Tuning a minibinder against a Methylacidiphilum L,D-TPase domain protein

The starting design is a largely helical, 94-residue minibinder that sits against the strands and loops of an L,D-TPase catalytic domain-containing protein from Methylacidiphilum.

Target sequence: MLLKKRLQFLYPCCLIFFLFFQTHGLMAEREKNFQWLRNQTEVQISEIIVSLSEQKIYAYGTNGKLVGASIISSGKENFSTPAGEYQIIEKEKIHYSNLYGYIVDRYGNILRPGSSKERISKKWHFRGAPMPYFLRLTNSGIGFHGGPTTGRPISHGCIRLPMDFAAKLFTNTPIHTRVLVFD

Starting binder: SFYLPEDMLFLPRAVYKLLKFAKENLKKFGITEETLKNKEKRVKIFKELIEKFYEETGDEELKKGLKTMKEILEEDPDSPVLQILKRNMIKIVE

Co-folded model of the target and the binder:
Amino acid sequence: MLLKKRLQFLYPCCLIFFLFFQTHGLMAEREKNFQWLRNQTEVQISEIIVSLSEQKIYAYGTNGKLVGASIISSGKENFSTPAGEYQIIEKEKIHYSNLYGYIVDRYGNILRPGSSKERISKKWHFRGAPMPYFLRLTNSGIGFHGGPTTGRPISHGCIRLPMDFAAKLFTNTPIHTRVLVFD
Amino acid sequence: SFYLPEDMLFLPRAVYKLLKFAKENLKKFGITEETLKNKEKRVKIFKELIEKFYEETGDEELKKGLKTMKEILEEDPDSPVLQILKRNMIKIVE
Repeated sequence: MLLKKRLQFLYPCCLIFFLFFQTHGLMAEREKNFQWLRNQTEVQISEIIVSLSEQKIYAYGTNGKLVGASIISSGKENFSTPAGEYQIIEKEKIHYSNLYGYIVDRYGNILRPGSSKERISKKWHFRGAPMPYFLRLTNSGIGFHGGPTTGRPISHGCIRLPMDFAAKLFTNTPIHTRVLVFD
Repeated sequence: SFYLPEDMLFLPRAVYKLLKFAKENLKKFGITEETLKNKEKRVKIFKELIEKFYEETGDEELKKGLKTMKEILEEDPDSPVLQILKRNMIKIVE
């Protein structure tokens, strides 16, 4: 990541800044994988920027200041999340995938992961995977949602967020918010 | 813990906004794959883009990012953030 190498080059100045943010970090909601700046909690999100090469997301408020940032997990090889300009076109607190999920028996037990396209026993049925805090980018089903997030591109196309970050982003991001996804 | 250095707070937005400005002004600034691959021409293009966009925007947070990008361009024109800018601009003109 070229941006990360530049940060190393600026290290002496960043040490003082780093210490300042460590003390103010007691006021920010932090997790291992994300930061939400508490002093920005009343600022509505107006722009979201996703860096696929960094596997990071940055949410900016109407005042132009950063509100939150997180690692993500975007689409893996052969399911790449497309770079481009988007808007949030739909919000669902819980969305169920129409394509990916689980094969369950008639008692509700999960037998294995599966797809809605598979032929399965008549005694079994497909149950779509839950996609909490879903923010839709495309009519084809690409969007943000809470889920397992590693900082590597491992999904089937959606942009996964740490659960608590997904909840905060969902609450503070209106429909039509601009989203840029770049390499 | 996940920590953001100060330049990461506004540089990603400045890069994105500058890429959009460049896309809308390709001909005006002579942005082509050839000029972007030539280091001397690319540095001149980046300087002119940054300076013009800085003049035109009324967004104070964006101005901070653009100022930082200009400083980076002057100190290390091959820095990681400028390579990201180069790579994404080449994609725009391909």

In the binder's opening loop, Phe2 nestles among target residues including Phe34, Lys56 and Ile71, while Leu4 touches Ala69. Binder helix 1 lies over the strands, with Met8 and Pro12 against the target's Tyr58, Tyr16 against Ile49, and Arg13 and Lys17 forming salt bridges to Glu47. Farther along the binder, Glu61 in helix 4 meets the target's Gly64 and Lys65, and Lys91 in helix 5 pairs with the target's Asp183.

All structures and outcomes here are computed predictions, and none has been tested in the lab. Each variant is built from and compared with the parent sequence, meaning the best design so far.

1. With M8R and P12S together, predicted affinity decreases. Both original helix 1 residues rest on the target's Tyr58, and the variant cannot be placed reliably enough to read new contacts. Charged and polar replacements may cover that aromatic ring less well, but the effects of the two mutations cannot be separated. Neither is kept.

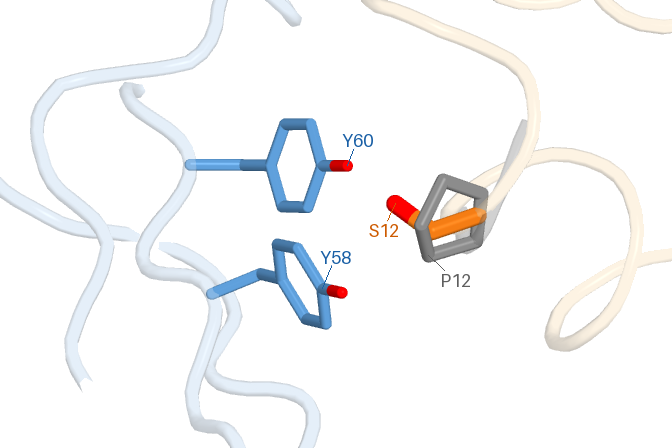
P12S near target Tyr58 and Tyr60, with the variant laid onto the parent's pose, the old side chain gray, the new one orange and target residues blue. Throughout, dashed lines are the polar contacts of just the one model drawn; a bond that most other predictions lack is treated as absent in the text.

2. L9Q increases predicted affinity by a wide margin. In helix 1, Leu9 only grazes the target's Tyr60 and Leu66, whereas Gln9 settles against Leu37 and Leu66 and makes a backbone hydrogen bond to Tyr60. The binder shifts, and its Leu4 reaches the target's Tyr58. A flexible, unbranched side chain may let the helix seat better. L9Q joins the parent sequence.

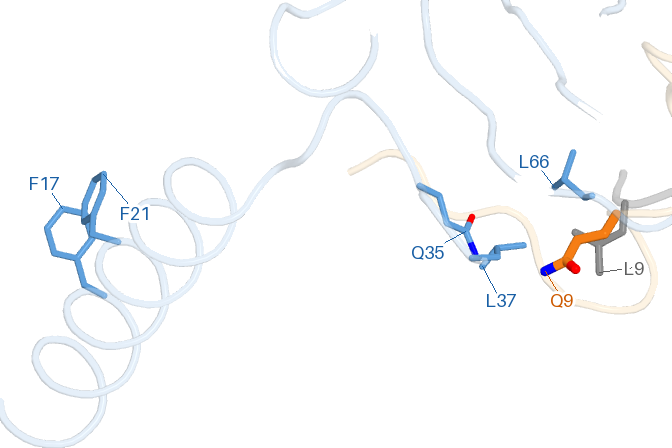
L9Q with target Gln35, Leu37 and Leu66.

3. Combining P12V with R87S sharply decreases predicted affinity. In the parent, Pro12 lies on the target's Tyr58, and Arg87 in helix 5 hydrogen bonds to the target's Ser53. The variant has no dependable pose. Valine may fit poorly in proline's place, or serine may be too short to reach a partner, but the cause is unresolved. Both mutations are dropped.

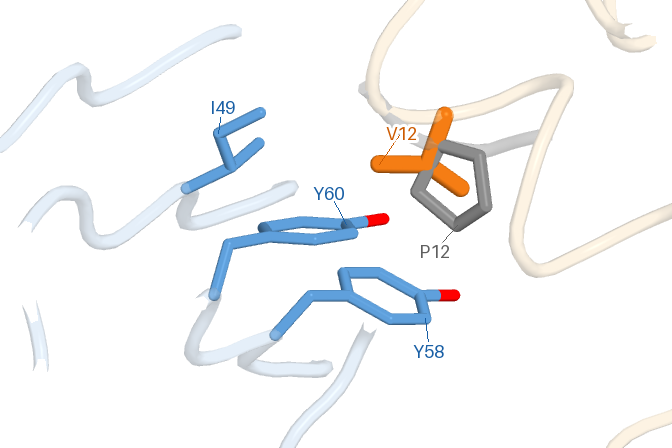
P12V beside target Ile49, Tyr58 and Tyr60.

4. L4G and E61L bring a large decrease in predicted affinity. Gly4 gives up leucine's contact with the target's Tyr58 and its backbone hydrogen bond to Gln35, and the binder's Phe2 loses part of its hold. Leu61 still touches the target's Gly64 but no longer Lys65. Glycine could loosen the opening loop, though the helix 4 mutation may also contribute. The parent sequence stands.

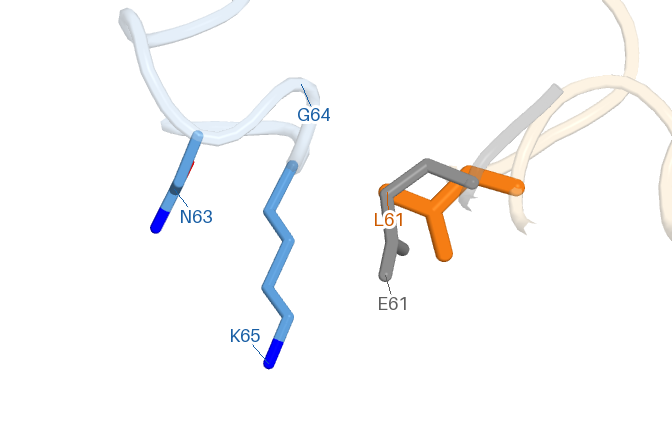
E61L beside target Asn63, Gly64 and Lys65.

5. For Q9I, predicted affinity decreases steeply. Ile9 keeps glutamine's contacts with the target's Leu37, Leu66 and Tyr60, so the local contacts do not explain the drop. Nearby, the binder's Leu4 loses touch with the target's Gln35 and Tyr58. That could be a symptom of isoleucine, which branches close to the backbone, disturbing how the helix sits. Gln9 stays.

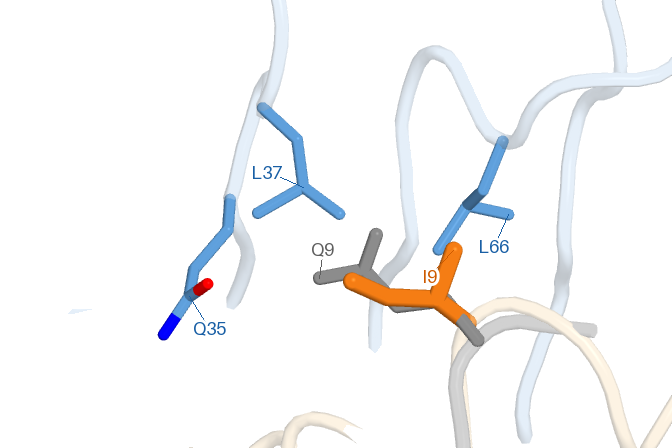
Q9I among target Gln35, Leu37 and Leu66.

6. Y16W produces an increase in predicted affinity. In helix 1, Tyr16 touches the target's Ile49 and Phe182 and hydrogen bonds to Ser51. Trp16 sacrifices that bond but extends its reach to Glu47, Arg178 and Leu180. The binder's Pro12 and Val15 also gain contact with the target's Ile49 and Phe182, respectively. The larger ring probably covers this partly hydrophobic strand surface more fully, and it is carried forward.

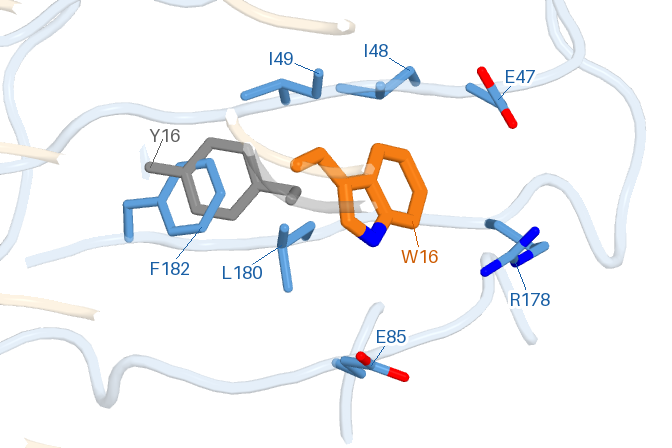
Y16W with target Glu47, Ile49, Arg178, Leu180 and Phe182.

7. When F10Q and K17Y are made together, predicted affinity increases. Phe10 has no stable partner, while Gln10 hydrogen bonds to the backbone of the target's Gly64. Lys17 pairs with the target's Glu47 but lies near the like-charged Arg178, whereas Tyr17 hydrogen bonds to both. The binder's Trp16 also trades contact with Glu47 and Ile49 for Glu85. New hydrogen bonds and reduced repulsion could each help, so neither helix 1 mutation can be credited alone. Both enter the parent sequence.

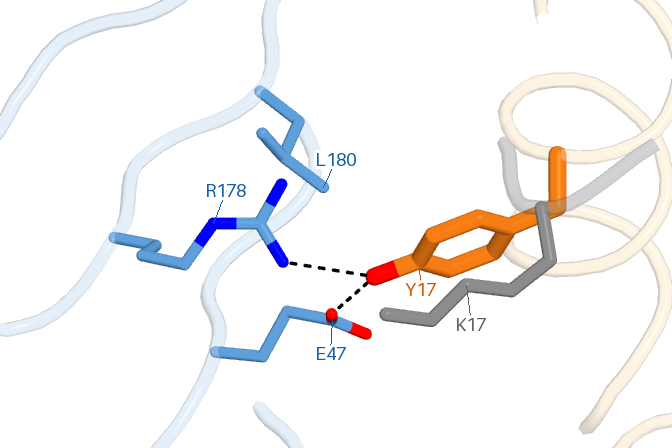
K17Y with target Glu47, Arg178 and Leu180.

8. The pair R13D and K91N greatly decreases predicted affinity. In the parent, Arg13 forms a salt bridge to the target's Glu47 and lies along Ile49 and Tyr60, while Lys91 pairs with the target's Asp183. The variant's placement is too uncertain to assign contacts. A short, negative aspartate facing Glu47 is a plausible problem, although this variant alone cannot apportion the loss. Neither mutation is retained.

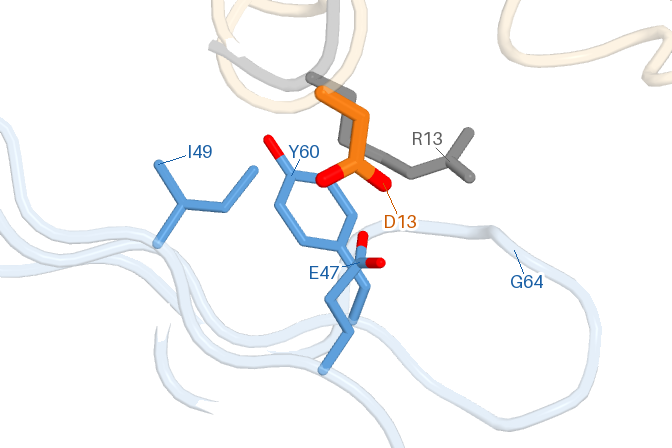
R13D, laid onto the parent's pose, near target Glu47, Ile49, Tyr60 and Gly64.

9. R87K leaves predicted affinity about the same. Arg87 hydrogen bonds from helix 5 to Ser53 in a target loop, while Lys87 only brushes Ser53 and Asp183. That bond appears dispensable, at least when a long, positive side chain remains. The parent keeps arginine.

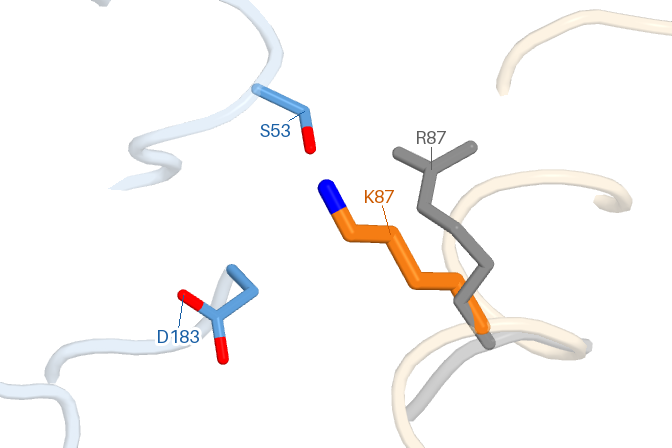
R87K near target Ser53 and Asp183.

10. With K91E, predicted affinity is essentially unchanged. Glu91 still touches the target's Asp183, but lysine's salt bridge gives way to neighboring negative charges. The contacts do not explain why this costs so little, though Asp183 ends the target chain, where mobility and water may soften charge effects. Lys91 remains.

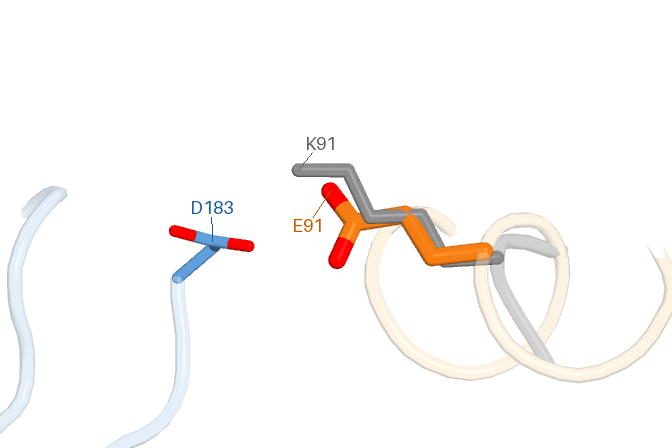
K91E beside target Asp183.

11. N88K decreases predicted affinity. Like Asn88, Lys88 touches the target's Asp183 and hydrogen bonds to its backbone, and it adds a salt bridge there. Elsewhere in binder helix 5, however, Ile84 loses contact with the target's Glu54 and Phe182, and Arg87 loses its bond to Ser53. The longer side chain may gain its charge pair at the expense of the helix's overall fit. The mutation is set aside.

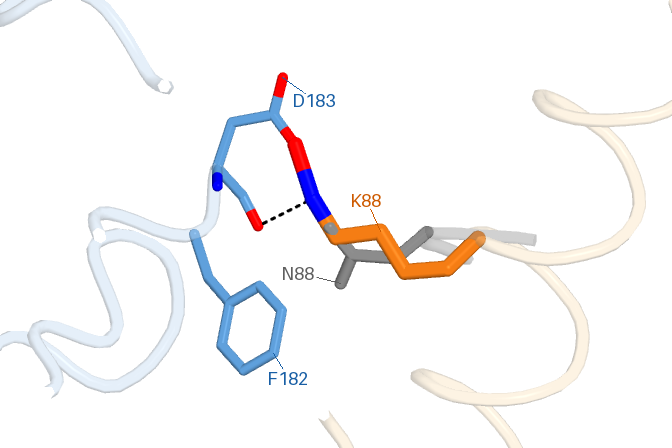
N88K with target Phe182 and Asp183.

12. After E61R, predicted affinity holds roughly steady. Glu61 forms a salt bridge with the target's Lys65 in the current parent. Arg61 stays against Gly64 and Lys65, now facing a like charge, but hydrogen bonds to the backbone of Asn63. The binder's own Lys64 is also no longer close to that target lysine, so gains and losses may cancel. The parent retains Glu61.

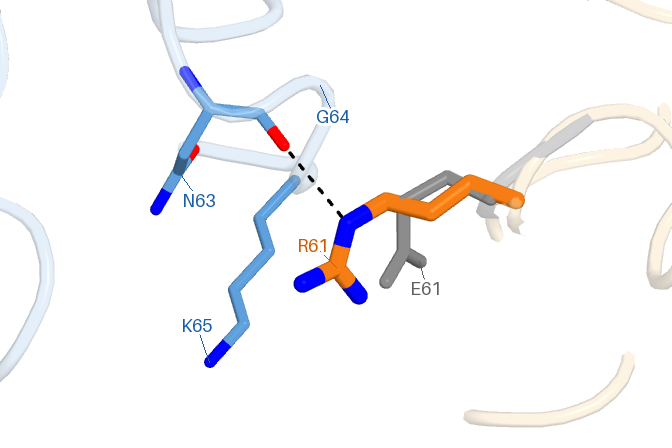
E61R alongside target Asn63, Gly64 and Lys65.

13. F2L makes little difference to predicted affinity. Leu2 preserves phenylalanine's contacts with the target's Asn33, Phe34, Lys56 and Ser70, but not those with Gln35, Ala69 and Ile71. The opening loop also loses its backbone hydrogen bonds to the target's Lys32 and Gln35. A smaller hydrophobic side chain seems sufficient here, but it offers no gain, and Phe2 stays.

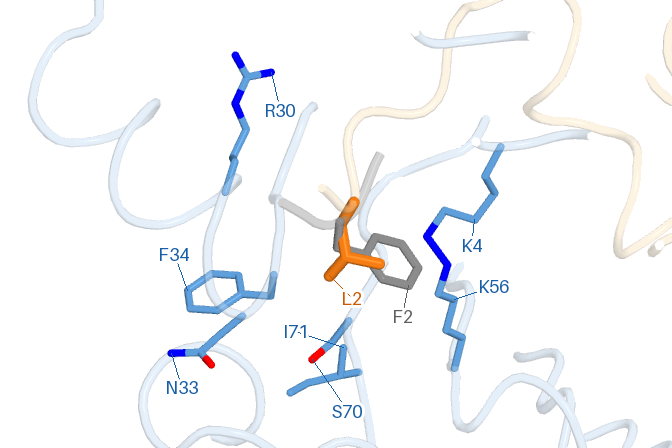
F2L among target Asn33, Phe34, Lys56, Ser70 and Ile71.

14. The Q9M variant roughly matches the parent in predicted affinity. Met9 retains glutamine's backbone hydrogen bond to the target's Tyr60 and its contact with Leu66, and it also touches Leu37. Since glutamine and methionine both fare much better than leucine and isoleucine in their respective comparisons, an unbranched shape probably matters more than polarity. Gln9 is kept.

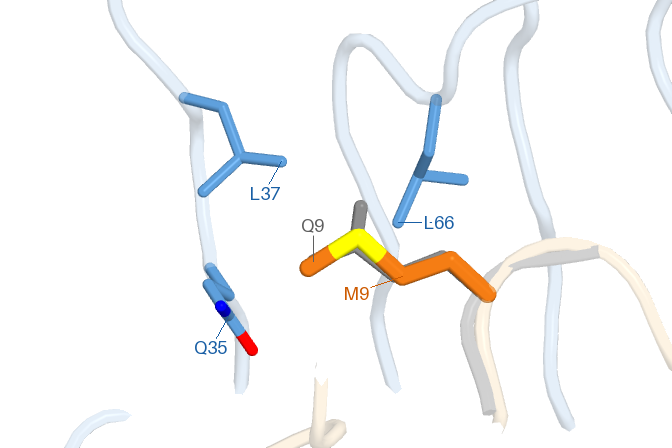
Q9M with target Gln35, Leu37 and Leu66.

15. With L4K, predicted affinity hardly moves. Leu4 rests on the target's Tyr58 and makes a backbone hydrogen bond to Gln35, while Lys4 merely skims Gln35. The binder's Phe2 also loses its links to the target's Lys32 and Phe34. These loop contacts seem expendable, which suggests that similar losses do not by themselves explain variants 4 and 5. The parent sequence is unchanged.

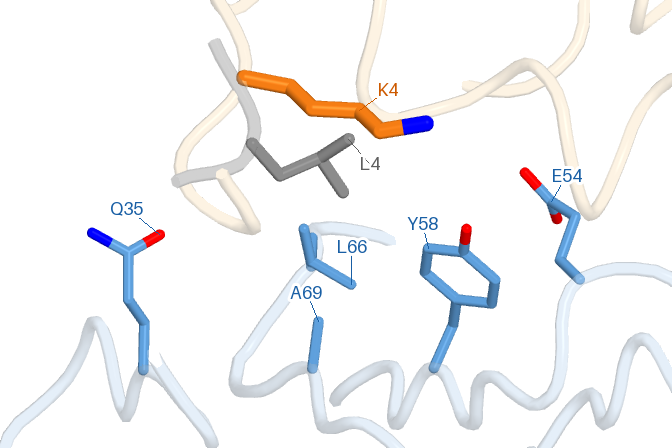
L4K near target Gln35, Tyr58, Leu66 and Ala69.

16. K91N on its own has no appreciable effect on predicted affinity. Asn91 replaces lysine's salt bridge to the target's Asp183 with a hydrogen bond, and the mutation is not adopted. Because variant 8 shares this parent, the result points to R13D as the likely source of that large decrease.

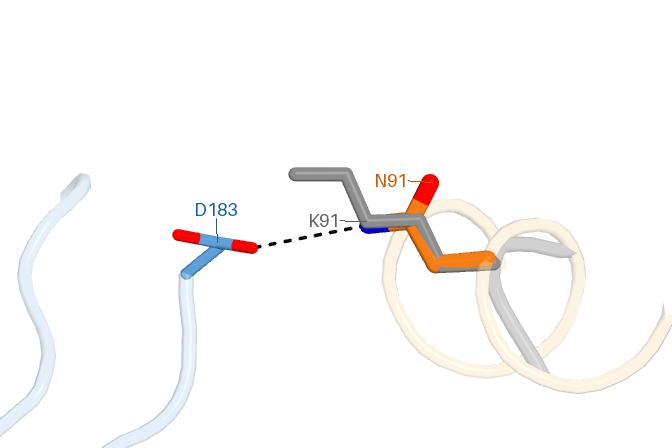
K91N beside target Asp183.

The best design overall is variant 7, which carries L9Q, F10Q, Y16W and K17Y, all in helix 1. Its predicted affinity is far higher than that of the starting design, and its interface is modelled with confidence.

Final binder: SFYLPEDMQQLPRAVWYLLKFAKENLKKFGITEETLKNKEKRVKIFKELIEKFYEETGDEELKKGLKTMKEILEEDPDSPVLQILKRNMIKIVE

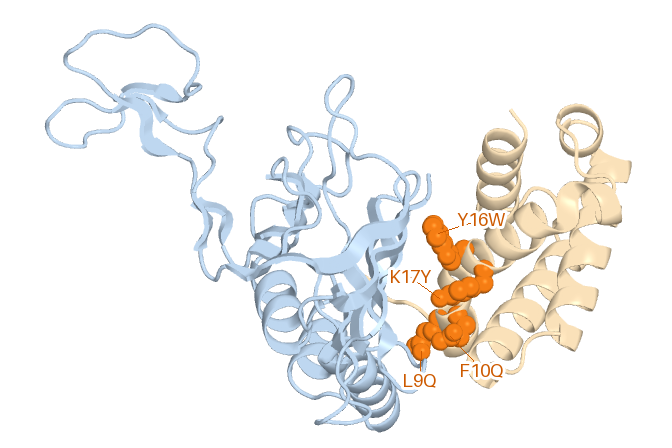
The whole final complex, with the target pale blue, the binder pale orange and side chains that differ from the start shown as orange spheres.

Against this target, the predictions favor a binder whose first helix fits closely across the strands. Binder position 9 does best with a long, unbranched side chain, glutamine or methionine, beside the target's Leu66. Position 16 prefers tryptophan to tyrosine over the target's Leu180 and Phe182. Position 13 appears to want arginine, which pairs with the target's Glu47 while lying against Ile49 and Tyr60. Neutral hydrogen bonding side chains at 10 and 17 are favored as a pair, with glutamine reaching the target's Gly64 backbone and tyrosine bridging Glu47 and Arg178.

The surrounding contacts are more forgiving. Taken singly, leucine at binder position 2, lysine at 4, arginine at 61, lysine at 87, and glutamate or asparagine at 91 all leave predicted affinity about level. The predictions argue against leucine or isoleucine at 9, aspartate at 13, and lysine in place of asparagine at 88, despite its added salt bridge. It is also prudent to keep the binder's Met8 and Pro12 and to avoid glycine at 4, leucine at 61 and serine at 87, although that evidence comes only from paired mutations.